The target was integrase, with the sequence: MHAEVPTIPPVINVDAELDHWRRQHADGALPHNSFGSYVPWIKFACDSLITQPRASNAQRDEMFQTQYALQIMPRLSESQAREFVDRCWQHVYQTSPVRLQDAPRLRA

The starting binder was a nanobody (VHH), numbered sequentially along its chain: EVQLLESGGGEVQPGGSLRLSCAASGFSVGENILSWYRQAPGKQREWVSTIFPDGSLKYAESVKGRFTISRDNAKNTLYLQMSSLRAEDTAVYYCAKIEKVGLFFLVVVDSWGQGTLVTVKP

Predicted complex (target, then binder):
């Protein structure tokens, strides 16, 4: 069973997401790698929600696989990158005004 | 209208070869990012290879040295030459047009072909 996130696309503040994960990295909350290794995945998570806000889980899986395959210089393993992207997606939805339920819910 | 039509699939013995084709319409293959994907029974679709407009190529590790992506701009056609085929290469093969979108150049599949089946006998 998937936990589906609400009906209205989130309002995404990329700078705020970068600041959040920079603080998490500085606090030692991310696996052992430079912060620069995570930056492309923070950006990917934001862009995927901006451009494909209604993507299914299968479509998100495929988007991630394509992005990982076509990167110029991989710095994280595929599983590390995927786990981090999942956290990024979840964080965007947790901090979105849409989580305050200002609009009707739309189930996926 | 963008269309992608794959052909060339079939049955082969292990170690055999096949050449897949993808006829494109509605866009120029030479000016776009084009990829092959494949989907084995019961598995998720996986990326195989990409050709970029500048001619640079990328391959999945599992196919490096055995598969060659190419294109013919005059025929507006993408190709995948497969050699040294193995049972694990059995899959439906898809041609895909890739777009870069968003603020940070997210890559997405814009269009899919319908697929062509490749069966490598055990």

All structures and effects described here were obtained by computation, and none was measured experimentally.

The first round introduced T50V in CDR2 of the binder, where threonine rested against target L70. Predicted affinity was essentially unchanged, and the starting design remained the parent sequence. Valine made the same contact, suggesting that the threonine hydroxyl mattered little beside this leucine.

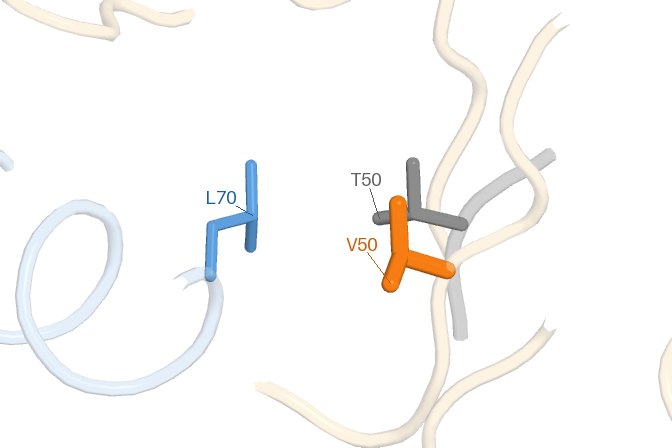
T50V beside target L70, with the old side chain in gray, the new one in orange and target residues in blue. Throughout, dashed lines are the polar contacts of just the one model drawn; the description keeps to bonds found in a majority of the models.

Round 2 tested V107S in CDR3, replacing a valine that lay against target T66, Q67 and L70 and formed a backbone hydrogen bond with Q67. The variant was predicted to bind about equally well and was not retained. Serine kept the hydrogen bond but gave up the packing. Elsewhere, binder F105 settled against target P40, W41 and F44, while binder R45 lost its bond to target Q65, and binder T50 and K58 their packing with L70. These changes may have offset one another.

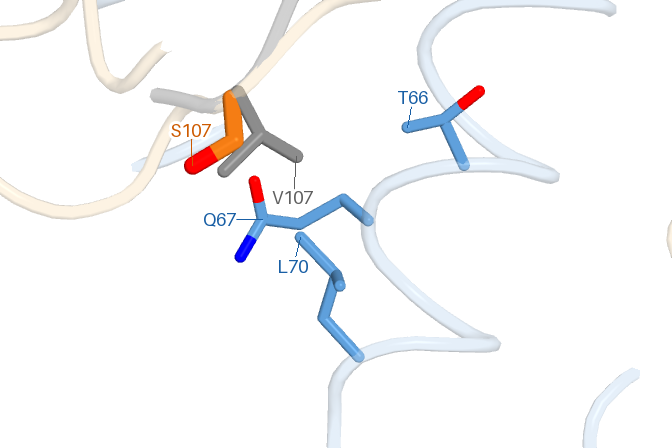
V107S with target T66, Q67 and L70.

In round 3, F104Y altered a CDR3 residue that contacted target V14, K43 and D47 and made a backbone hydrogen bond to D47. There was no appreciable predicted gain or loss, so the parent sequence stood. Tyrosine reproduced these interactions, consistent with a site that accommodated an aromatic ring with or without a hydroxyl.

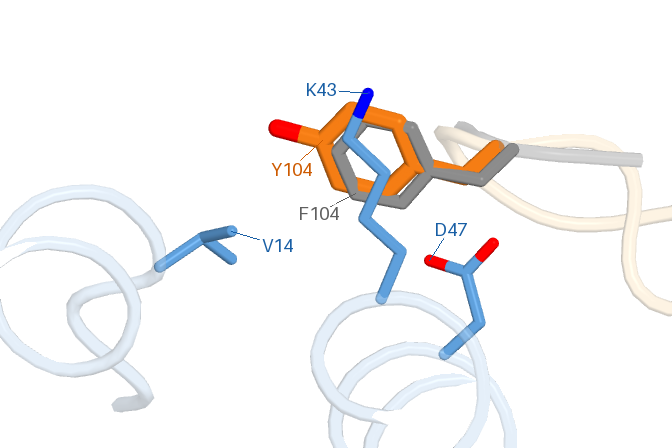
F104Y with target V14, K43 and D47.

Round 4 combined S28T+V101I+F104L. Binder S28, in CDR1, had no stable contact with the target; in CDR3, V101 touched target T51, and F104 met target V14, K43 and D47. Predicted affinity fell, and the mutations were discarded. The variant could not be placed reliably on the target. Removal of the aromatic ring was a plausible cause, although this round did not separate the three changes.

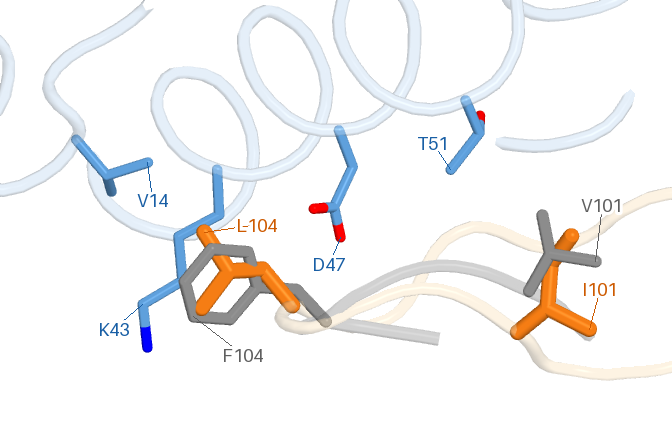
F104L and V101I with target V14, K43, D47 and T51.

Round 5 made the CDR2 mutation K58S. The lysine had lain along target L70 and donated hydrogen bonds to the backbone of target A69 and Q71. By the model, the variant was less likely to bind, and lysine was kept. No dependable binding geometry emerged, but serine was probably too short to reach the backbone carbonyls at the end of this target helix.

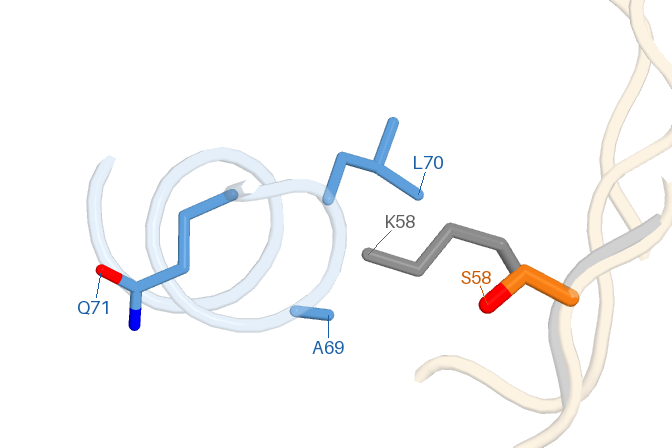
K58S, superimposed on the parent's pose, with target A69, L70 and Q71.

Round 6 introduced F105H+V107F+V108L in CDR3. In the parent sequence, F105 only grazed target D47 and V108 only grazed target M63, whereas V107 contacted target T66, Q67 and L70. The result was a large predicted gain, and this variant became the parent sequence. F107 kept the backbone bond to Q67 and the packing with L70, L108 reached target Q52 and M63, and H105 made marginal contact with D47 and Q67. Binder L106 lost its contact with M63. Larger hydrophobic side chains may have fitted the helical surface more closely, but no single mutation could be credited from this round.

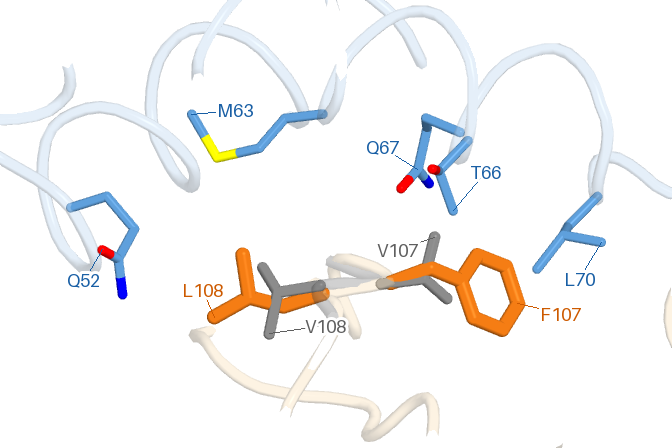
V107F and V108L with target Q52, M63, T66, Q67 and L70.

In round 7, L108N replaced the leucine lying against target Q52 and M63 with a polar residue of similar size. Predicted affinity held roughly level, and leucine stayed. Asparagine merely brushed those residues, which suggested that packing at position 108 was not the main source of the preceding gain.

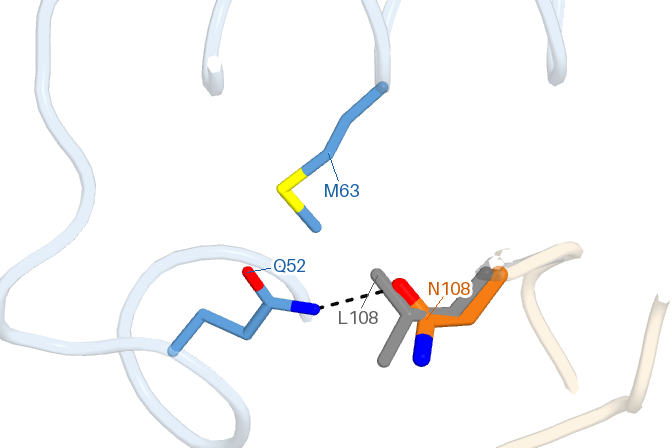
L108N with target Q52 and M63.

Round 8 examined F104L alone, removing the ring that met target V14, K43 and D47. The mutation was predicted to diminish binding and was not carried forward. Leucine still touched K43 and D47 but lost V14 and the backbone bond to D47. Binder L103 also lost its bond to D47, and binder L106 replaced V101 against target T51, while binder H105 gained a backbone bond to target Q67. The ring thus appeared both to reach V14 and to help position the surrounding loop.

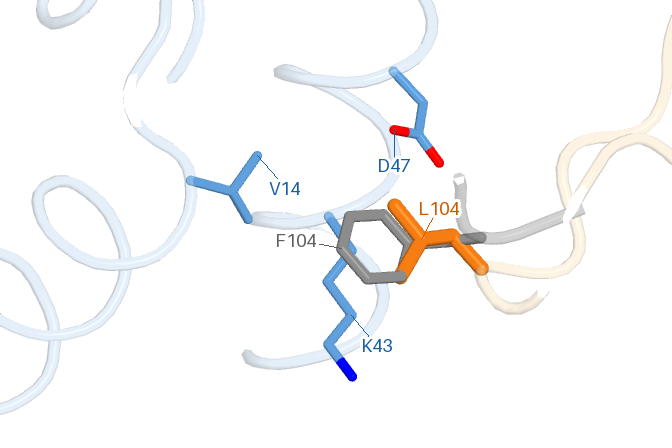
F104L with target V14, K43 and D47.

Round 9 tested K100V at a CDR3 position with no persistent target contact. The variant was predicted to bind better and was adopted as the parent sequence. Valine made no persistent contact either, but binder H105 gained a backbone bond to target Q67, and binder L106 exchanged target S48 for T51 and M63. The effect was presumably indirect, perhaps because a β-branched residue restricted the loop to a suitable conformation.

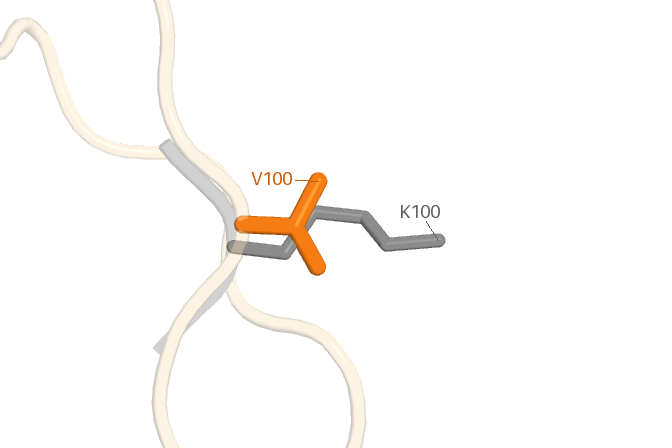
K100V, with no target residue near enough to be drawn.

In round 10, F107L replaced the phenylalanine that rested on target Q67 and L70 and formed a backbone bond with Q67. A predicted loss followed, so phenylalanine was retained. Leucine preserved these contacts, which therefore did not explain the result. Elsewhere, binder H105 lost its bond to Q67, binder L106 traded target M63 for S48, and binder K58 gained a bond to the backbone of target A69. Since valine and serine had earlier performed alike here, a broad aromatic face may have offered something that aliphatic side chains could not.

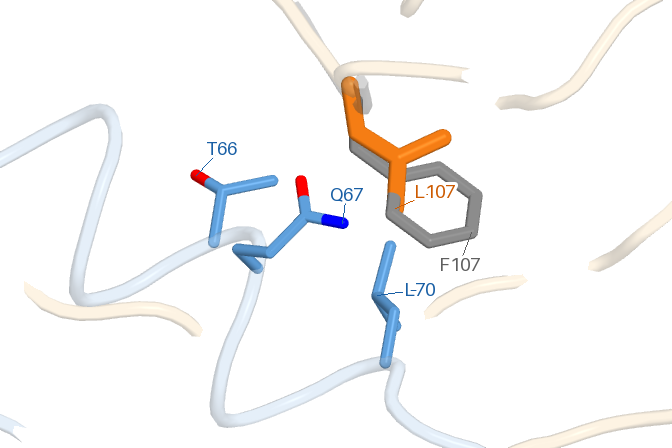
F107L with target T66, Q67 and L70.

Round 11 introduced H105G, removing the side chain of a residue whose only steady interaction was a backbone hydrogen bond to target Q67. Predicted affinity rose, and the mutation entered the parent sequence. Glycine kept that bond and added no contact, while binder L106 lost target M63. The contacts did not account for the gain; glycine may have eased the turn of the loop or relieved crowding.

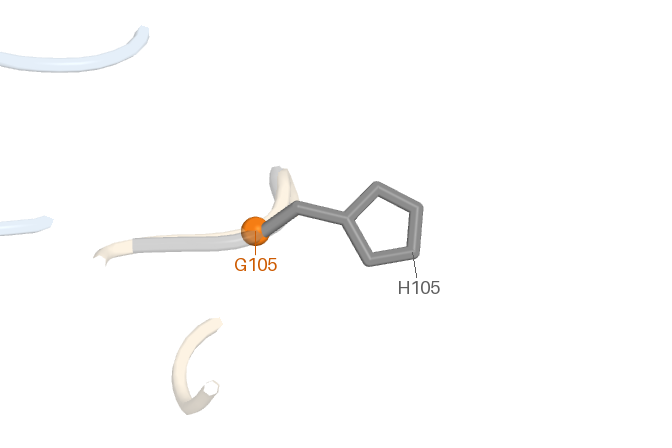
H105G, with no target residue close enough to appear.

In round 12, F104D put a carboxylate in place of the ring that contacted target V14, K43 and D47. The variant was predicted to bind worse and was set aside. Aspartate touched K43 and formed a salt bridge with it, but lost V14 and D47. Binder R45 lost its bond to target Q65, and binder V101 and L108 parted from target T51 and Q52, respectively, although binder K58 gained a bond to the target A69 backbone. The ion pair apparently could not replace aromatic packing, and repulsion from D47 may have added to the cost.

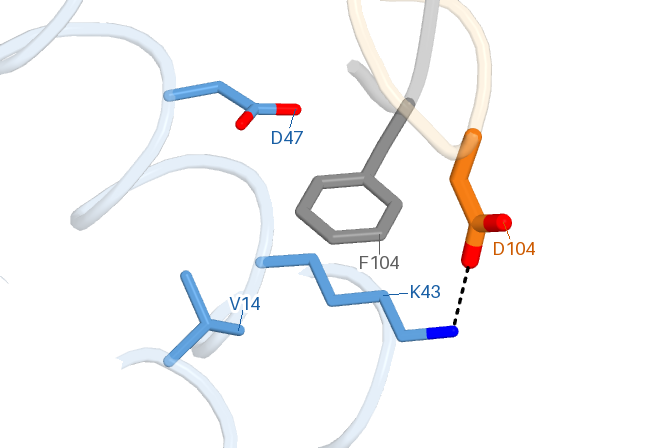
F104D with target V14, K43 and D47.

Round 13 tested F52M in CDR2, where phenylalanine leaned on target L70. By the model, binding was about as likely as before, and the parent sequence was unchanged. Methionine made no lasting contact, implying that this interaction was dispensable, perhaps because other binder residues already surrounded L70.

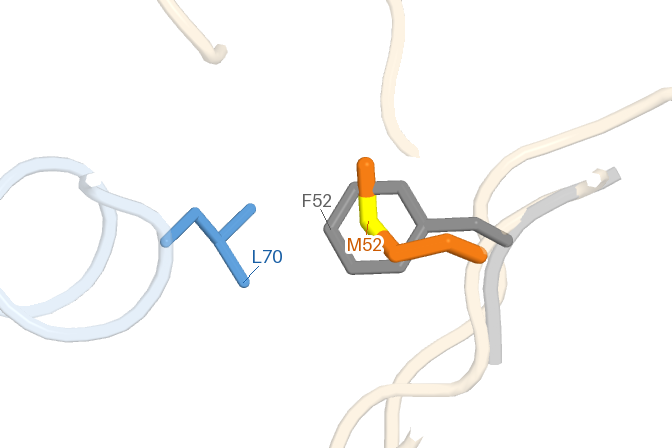
F52M with target L70.

Round 14 applied G105L to the glycine whose backbone bonded to target Q67. This was predicted to diminish binding, and glycine remained. Leucine kept the bond without adding any packing, and binder K58 gained a bond to the target A69 backbone, so lost contacts were not the explanation. As with histidine, a bulky side chain may have strained the loop.

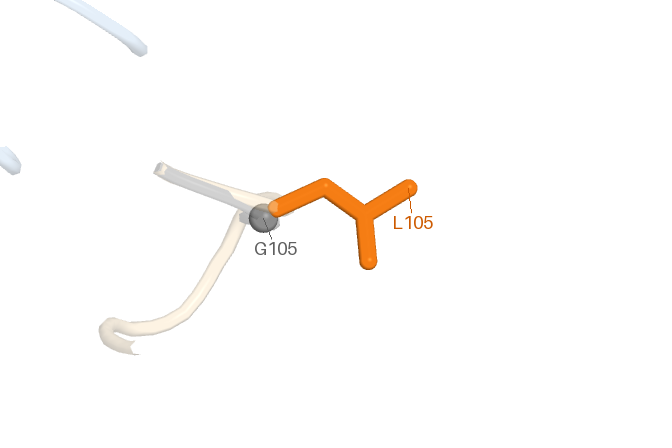
G105L, with no target residue within drawing distance.

Round 15 combined F52M+L103D+F104L. Binder F52 had touched target L70, L103 and F104 had made backbone bonds to target D47, and F104 had packed against target V14, K43 and D47. Predicted affinity fell sharply, and the combination was rejected. No credible complex was obtained. F104L had been unfavorable alone in an earlier parent sequence and F52M neutral; an aspartate near D47 may have added repulsion, though L103D was never tested separately.

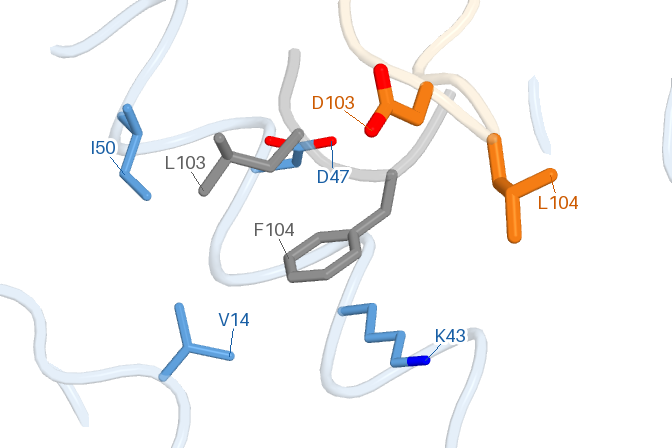
F104L and L103D, superimposed on the parent's pose, with target V14, K43, D47 and I50.

Round 16 introduced K58Q+L106K+L108I. Binder K58 had engaged target L70 and the Q71 backbone, L106 had sat among target F44, D47, S48 and T51, and L108 had touched target Q52 and M63. The variant was predicted to bind far worse and was not kept. Its position on the target was too uncertain to assign contacts. Burying a charge at position 106 and losing the lysine at 58 were both plausible causes, but the individual effects were unresolved.

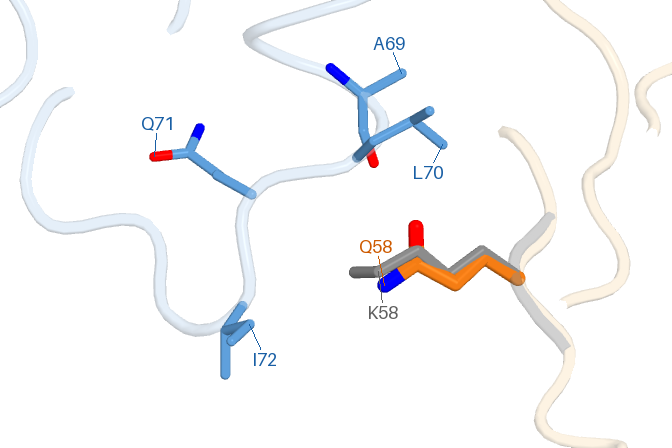
K58Q, superimposed on the parent's pose, with target A69, L70, Q71 and I72.

The best design overall was that of round 11, which carried K100V+F105G+V107F+V108L relative to the start and was predicted to bind far better, with a confidently modelled interface. Its sequence was: EVQLLESGGGEVQPGGSLRLSCAASGFSVGENILSWYRQAPGKQREWVSTIFPDGSLKYAESVKGRFTISRDNAKNTLYLQMSSLRAEDTAVYYCAKIEVVGLFGLFLVDSWGQGTLVTVKP

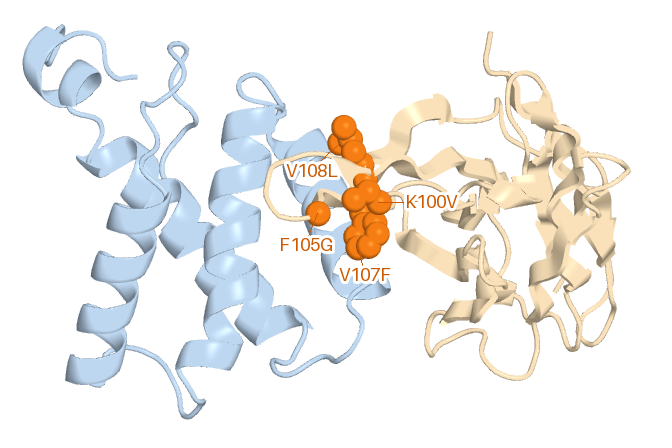
The final complex, with the target in pale blue, the binder in pale orange and side chains differing from the start as orange spheres.

Taken together, the predictions favored a largely hydrophobic CDR3 laid across the target helices and held by backbone hydrogen bonds to target D47 and Q67. In the binder, they favored an aromatic residue at 104, either phenylalanine or tyrosine, against target V14, K43 and D47, and phenylalanine at 107 against target Q67 and L70. Glycine at 105 and valine at 100 were preferred, probably for their effect on loop shape, as was the long lysine at 58, which reached the target backbone at Q71. Binder L106 was well embedded in the interface but was never varied alone. The untested framework residues Y37, R45, W47 and W112 completed the interface along target E62 to L70, including a salt bridge from R45 to E62, while binder positions 50, 52 and 108 tolerated the single substitutions tried. The predictions argued against leucine or aspartate at 104, leucine at 107, bulk at 105 and serine at 58, and, less certainly, against charged residues at 103 and 106.